Substitutions in a nanobody against chorismate mutase

The target is chorismate mutase from the Terrabacteria group: METVKAFRGATTVDANTREAILAATRELLTEMIARNKIDPRRVISVFFTATPDLNAAFPAEAARQLGYNDWALLDSVEMAVPGSLPRCIRVLIHAYHGGPGQEVQHVYLREAKTLRPDRVAARD

The starting nanobody, numbered sequentially rather than by an antibody scheme: QVQLQESGGGLVQAGGSLRLSCAVSGISVRIAIMYWYRQAPGKQRELVAIILSSGYIRYADSAKGRFTISRDNTKNTVYLQMDNLKPEDTAVYYCNALLDGRDYWGQGTQVTVSS

Here is the predicted structure of the unmutated complex.
């Protein structure tokens, strides 16, 4: 039976450039799809946040570069909390996702691994 | 009825090459997400390569620079070209397809790399 699941991801970007933002976002999206077996045709919504120091491109363009022009996409600025991780992109995906044995794997790449103290890869 | 049939495995010397094929019927490789996995004896199955319906490709670190995934939409077939093979590449290789929330697997093909 297919149910709606939520998938979280985060990564960091080496520099505030269009190329760096889009490459890091494509990497993150592809990893979330692969680790969770997300079917792009069954995605409901994708939300992106970027910290204020990342303004050279919209992260959502990375999804269109991957061919997902039909996805409902939203870009937003991340709250500028003092001391928080800089140059960070976060992604939230909602999708229909089946299989009782398929656990959600949240994906944290590069320096974003510091955002979750617990290990998300310990499942399965 | 969906079927995935791998072929092209076998015994090869270290440094050699093999090309695996996955012939698919019942669904289109053009619109599915296609994966190659492998499983060595006593080990967990691991991702080798993925090709998205858009044509975007990603490899596991162990495969980068040596393996190439591709597809032929007219033959409805996915390939894994494996170059510079090493003994640690010895495994059963599986083709896998995801479409419309359904997960389809082939029976696997054995690749054995001798020193």

Every structure and every effect on binding described here comes from computational prediction, not from measurement.

1. Three substitutions are made together in the starting design, the first template: Y35E, Y56S and D103T. Binder Y35, in CDR1, rests against target A34 and K37. Binder Y56, in CDR2, covers target R26, T30 and L66, and binder D103, in CDR3, forms a salt bridge with target K37. Predicted affinity falls sharply, and the template is kept. The variant has no reliable pose. Losing two aromatic rings and a charge pair probably removes too much support, but the effects cannot be separated.

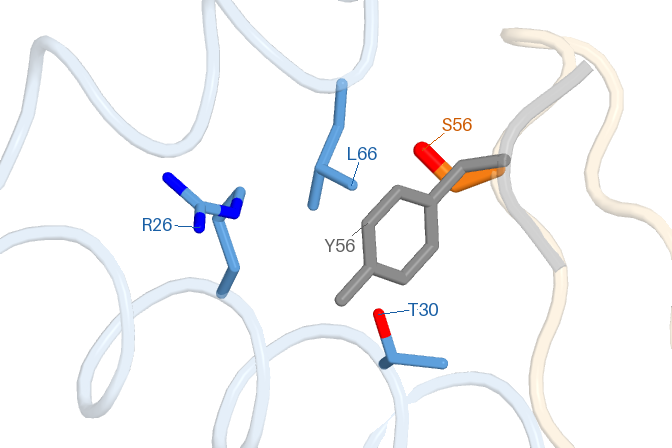
Y56S near target R26, T30 and L66, with the variant laid onto the template's pose, the old side chain gray, the new one orange and target residues blue. Throughout, dashed lines are the polar contacts of just the one model drawn; the text follows the consensus of the predictions, so the two can differ.

2. G101N adds a side chain to a CDR3 glycine whose backbone hydrogen-bonds to target D39. The predicted effect is positive, and this variant becomes the template. N101 keeps that bond, adds hydrogen bonds to target E2 and the backbone of target Y96, and lies against target E2, R42, H97 and G98. A neutral amide can both donate and accept hydrogen bonds, which likely suits this patch of mixed charge.

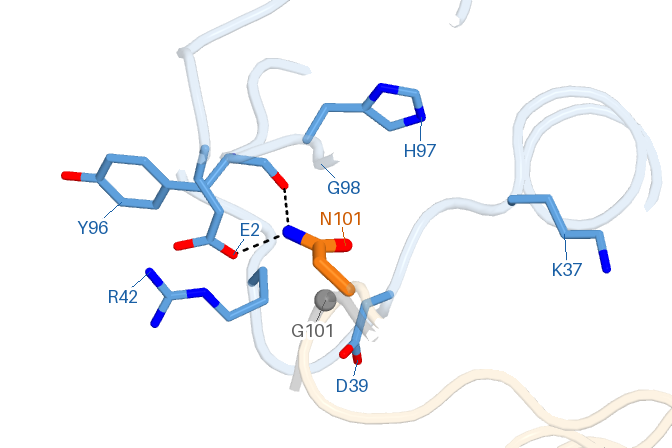
G101N among target E2, K37, D39, R42, Y96, H97 and G98.

3. N101S shortens that asparagine, which reaches target E2, R42 and Y96 through G98. This is predicted to weaken binding, so N101 stays. Serine retains the hydrogen bonds to target E2 and D39 but loses the packing and the bond to Y96, probably for lack of reach. A salt bridge gained between binder R58 and target E27 does not make up the difference.

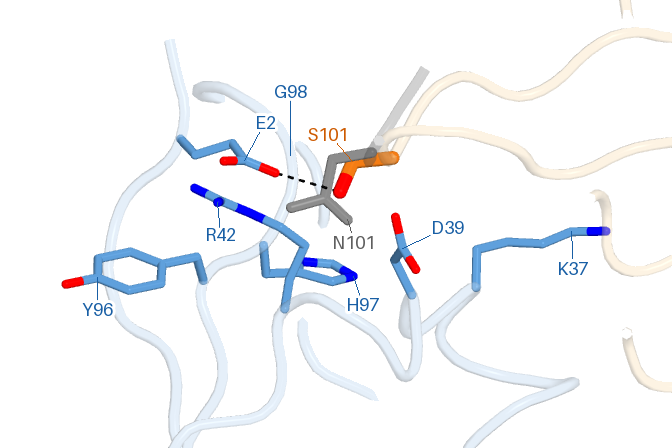
N101S with target E2, K37, D39, R42, Y96, H97 and G98.

4. I57T changes a CDR2 residue that has no steady contact with the target. Predicted affinity is essentially unchanged, and the template keeps I57. Threonine makes no lasting contact either, which is presumably why the change in polarity matters little.

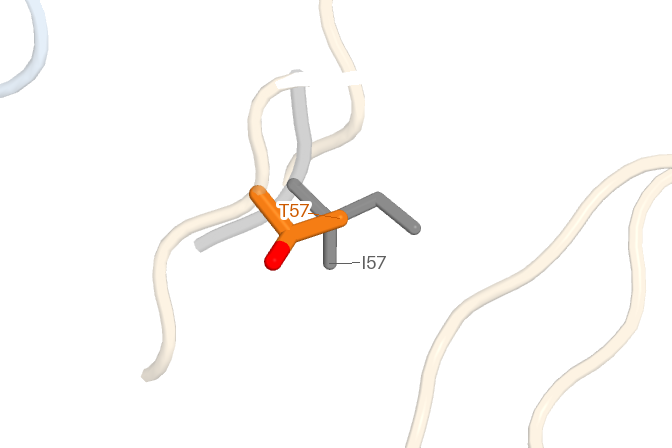
I57T, with no target residue near enough to be drawn.

5. L98F puts an aromatic ring in place of a CDR3 leucine that lies against target K37 and D39. The predicted effect is negative, and leucine is retained. F98 touches both residues and also target I38, while binder S54 gains contact with target L66. However, binder Y37, in the framework, loses its contact with target K37, and binder N101 loses target R42. The larger ring may gain its extra contact by disturbing its neighbors.

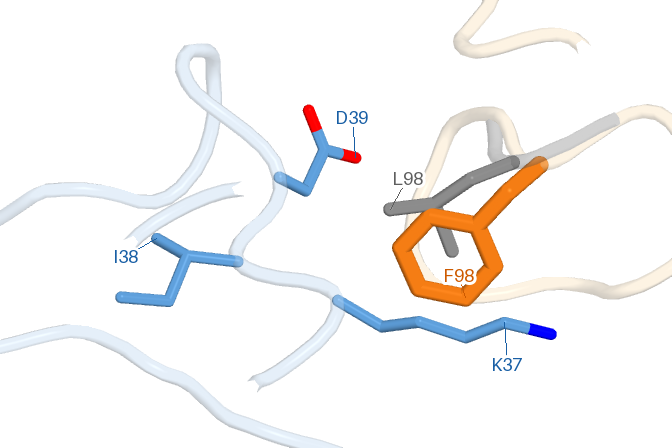
L98F beside target K37, I38 and D39.

6. N101D turns the amide that bonds to target E2 and the Y96 backbone into a carboxylate of nearly the same shape. Predicted affinity falls steeply, and the substitution is dropped. No dependable pose emerges. A likely reason is that aspartate cannot donate side-chain hydrogen bonds and brings a negative charge close to target E2 and D39.

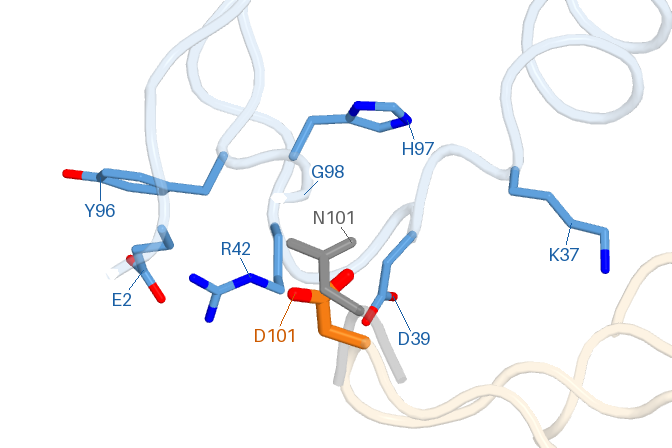
N101D with target E2, K37, D39, R42, Y96, H97 and G98.

7. This trial combines I33Y in CDR1 with N96R and D100L in CDR3. Binder I33 sits against target P40, and binder N96 hydrogen-bonds to target K37. Binder D100 pairs with target R41 and bonds through its backbone to target D39. The combination is predicted to weaken binding greatly and is set aside. Its placement on the target is uncertain. Crowding at P40, repulsion between arginine and K37, and the loss of the charge pair are all plausible, but none is isolated here.

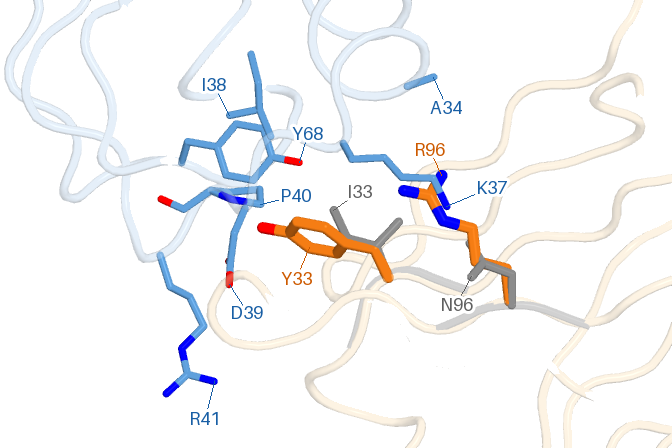
I33Y and N96R laid onto the template's pose, near target A34, K37, I38, D39, P40, R41 and Y68.

8. L98D places an acid where the binder's leucine contacts target K37 and D39. The predicted effect is strongly negative, leaving the template as it is. There is no trustworthy pose to inspect. Aspartate could in principle pair with K37, but it gives up nonpolar surface and may repel D39. Together with L98F, this suggests a preference for a medium-sized hydrophobic side chain.

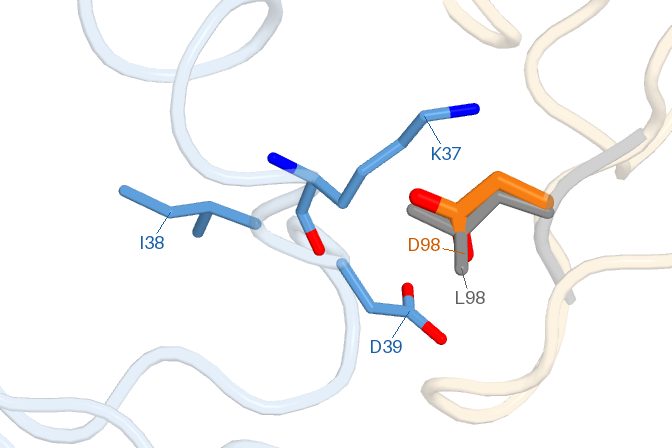
L98D laid onto the template's pose, beside target K37, I38 and D39.

9. D103L exchanges the binder's salt-bridge partner for target K37 for a hydrophobic residue. Predicted affinity falls a long way, and D103 stays. Leucine still touches K37, but binder Y35 loses contact with that lysine and binder N101 loses target G98. Contact alone appears to be a poor replacement for a carboxylate that balances the lysine's charge.

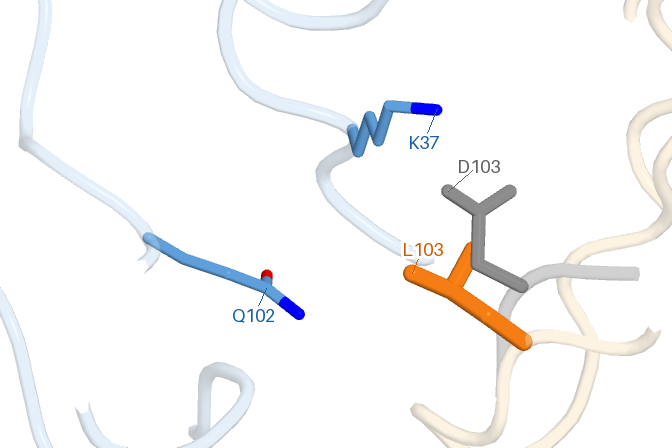
D103L with target K37 and Q102.

10. Y35D replaces the CDR1 ring that rests on target A34 and K37. This is predicted to weaken binding severely, so the tyrosine is kept. D35 forms a salt bridge with K37 but no longer packs against A34. Binder Y37 also loses target K37, and binder N101 loses its packing against target E2. Since binder D103 already pairs with the lysine, a second acid probably offers less than the ring's broad surface.

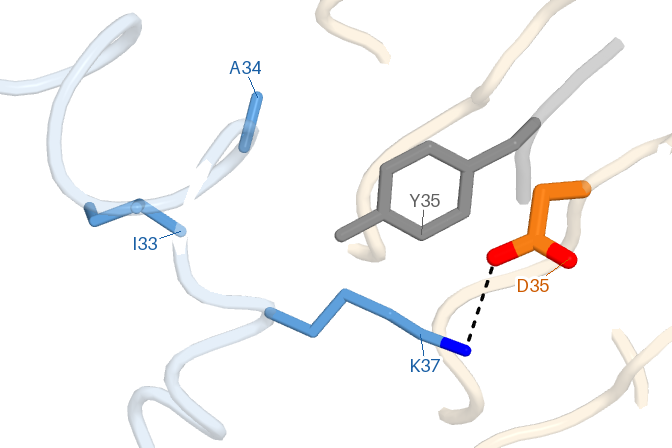
Y35D beside target I33, A34 and K37.

11. L52A trims a CDR2 leucine that, in the current template, only grazes target I33 and Y68. The predicted effect is large and negative, and the template stands. The variant cannot be placed with confidence. Such light contacts do not explain the size of the loss, although leucine may fill space or help shape CDR2.

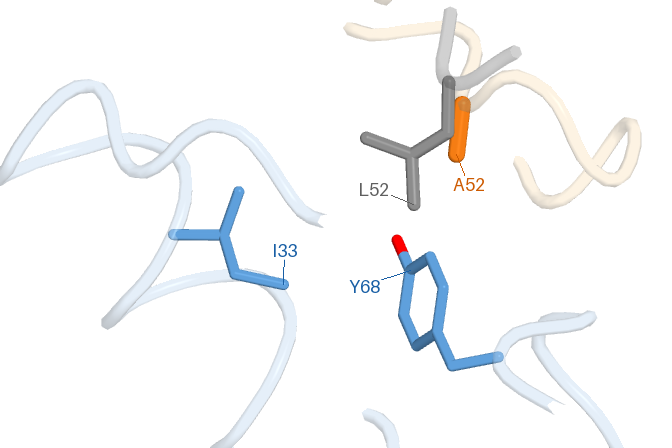
L52A near target I33 and Y68.

12. I33Y, N101T and D103W are made together. In the template, binder I33 touches target P40, binder N101 bonds to target E2, D39 and Y96, and binder D103 pairs with target K37. Predicted affinity falls heavily, and none of the three is carried forward. No reliable pose is found. Trial 9 makes the loss of D103 a reasonable suspect, but the added bulk and the missing amide could also contribute.

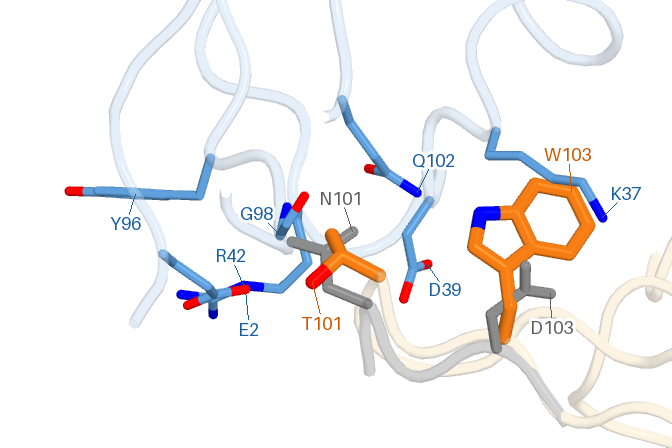
N101T and D103W laid onto the template's pose, with target E2, K37, D39, R42, Y96, G98 and Q102.

13. L52S puts a small polar residue in place of the leucine that brushes target I33 and Y68. It is predicted to weaken binding, so L52 remains. The binder shifts, leaving S52 in faint contact with target T30 and A34. Binder Y35 and Y37 both lose target K37, and binder I50 loses target A34. Both small replacements suggest that leucine's bulk helps seat the binder, though the contacts do not show why serine costs less than alanine.

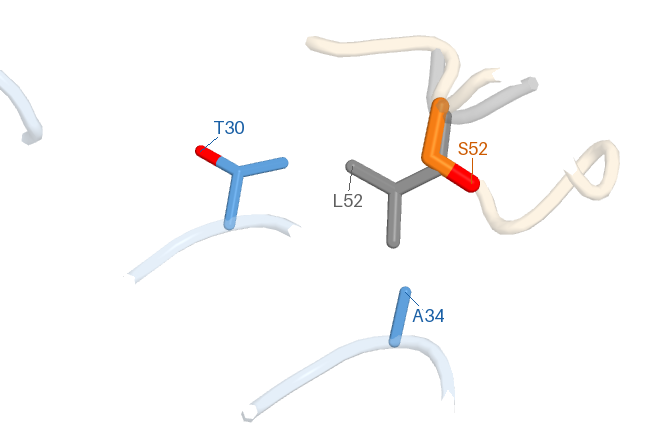
L52S near target T30 and A34, with the template binder laid onto the new pose.

14. L99K introduces a positive charge at a CDR3 leucine that leans on target R41. The predicted effect is negative, and the substitution is not kept. K99 only skims target D39, and the salt bridge between binder D100 and target R41 disappears. Leucine likely suits the arginine's hydrocarbon stem, whereas lysine may repel its charged tip.

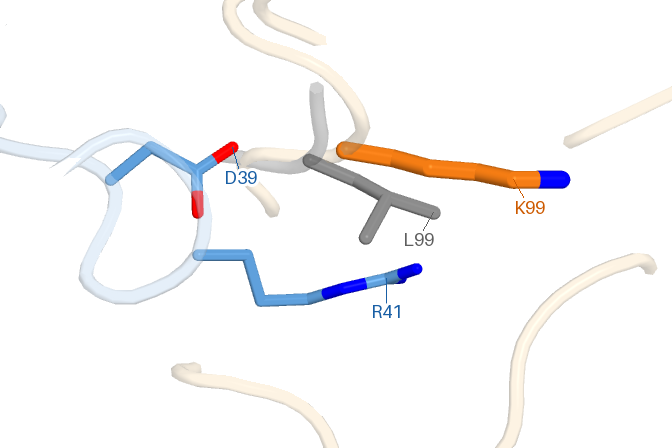
L99K with target D39 and R41.

15. Y56K replaces the CDR2 tyrosine that now lies across the target's helical residues T30 and L66. Predicted affinity falls sharply, and Y56 is retained. Lysine keeps contact with L66 but loses T30. A flexible, charged chain probably covers this surface less well than a flat ring does.

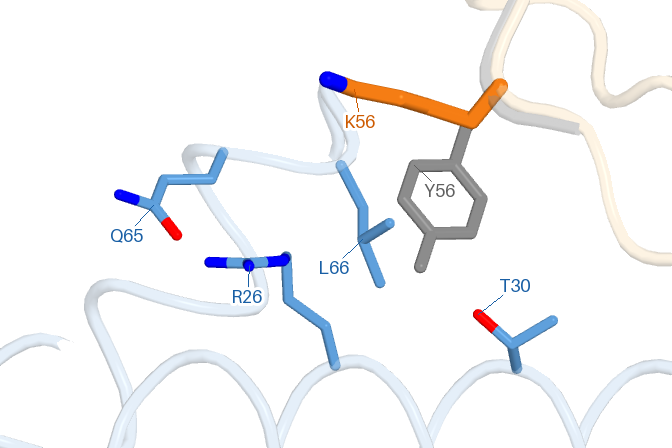
Y56K beside target R26, T30, Q65 and L66.

16. N101V puts a branched, nonpolar side chain where asparagine bonds to target E2 and the Y96 backbone. The change is predicted to weaken binding greatly and is discarded. Valine still touches target E2, R42 and H97 and keeps the backbone bond to D39, and binder Y37 gains a hydrogen bond to target K37. The bonds to E2 and Y96 are gone, however. Taken with serine and aspartate, this suggests that the position needs both reach and a hydrogen-bond donor.

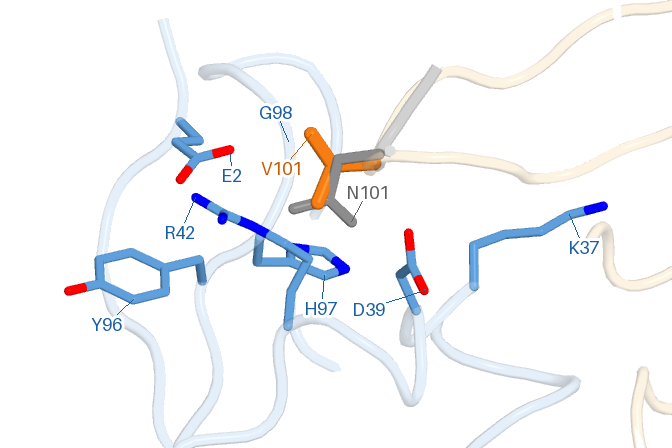
N101V among target E2, K37, D39, R42, Y96, H97 and G98.

17. D100N neutralizes a binder aspartate that pairs with target R41 but also sits near the like charge of target D39. The predicted effect is about neutral, and the template keeps D100. Asparagine preserves the backbone hydrogen bond to D39, while the salt bridge and the like-charge contact both vanish. The lost attraction and the relieved repulsion may roughly cancel.

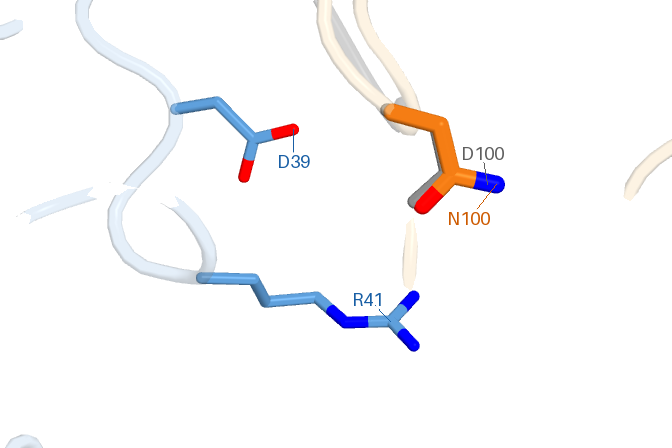
D100N with target D39 and R41.

18. I31D and I33V in CDR1 are combined with R58N in CDR2. Binder I31 scarcely reaches target R41, and binder I33 rests on target P40. Binder R58 lies against target T30 and E31, forming a salt bridge with the latter. Predicted affinity rises, and all three substitutions enter the template. D31 now pairs with target R41 as binder D100 loses that bridge. V33 still touches P40, and N58 keeps T30 but gives up E31. Binder S53 gains a hydrogen bond to target Y68, and binder S54 settles against target G67 and Y68. The new charge pair and a closer fit of CDR2 may both help, but no single substitution can be credited.

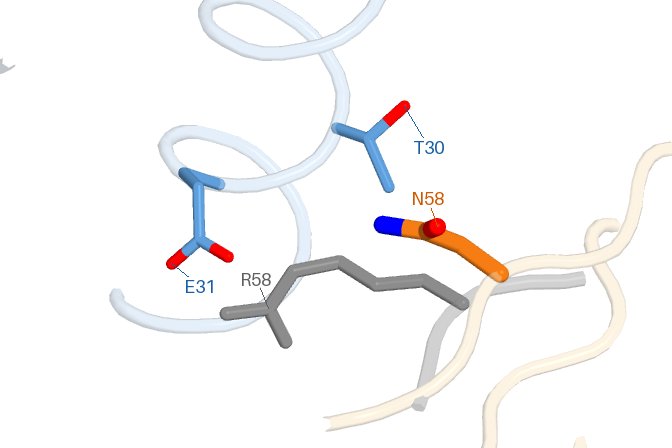
R58N beside target T30 and E31.

The best design overall carries G101N from trial 2 and I31D, I33V and R58N from trial 18. Its predicted binding is far stronger than that of the starting nanobody, and its interface is modelled with confidence.

Its sequence is: QVQLQESGGGLVQAGGSLRLSCAVSGISVRDAVMYWYRQAPGKQRELVAIILSSGYINYADSAKGRFTISRDNTKNTVYLQMDNLKPEDTAVYYCNALLDNRDYWGQGTQVTVSS

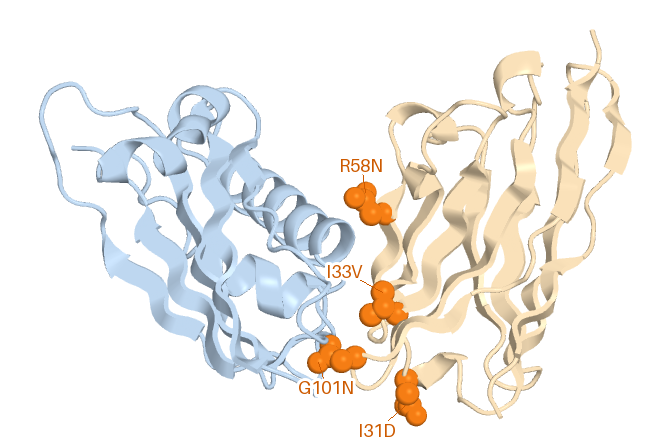
The whole final complex, with the target pale blue, the binder pale orange and the side chains that differ from the start as orange spheres.

The predictions favor a binder that surrounds the target loop from K37 to R42. Target K37 takes both polar and nonpolar partners from the binder: an acid at 103, a hydrogen-bonding amide at 96, tyrosines at 35 and 37, and a leucine at 98. The binder's backbone at 100 and 101 holds target D39. Asparagine is the best residue tried at 101, apparently because it links target E2 and the Y96 backbone. In the best design, target P40 meets binder V33, and target R41 meets binder L99 and D31, although V33 and D31 are tested only as part of a group.

On the CDR2 side, the predictions favor an aromatic ring at 56 against target L66 and leucine's bulk at 52 near target I33 and Y68. The serines at 53 and 54 add hydrogen bonds to target Y68 and the L66 backbone. Threonine at 57 is tolerated, as is asparagine at 100 in CDR3.

The changes to avoid in the binder, on these predictions, are putting a charge in place of the packing residues at 35, 56, 98 or 99, enlarging 98, shrinking 52, making 103 hydrophobic, and exchanging the amide at 101 for a shorter, acidic or nonpolar side chain.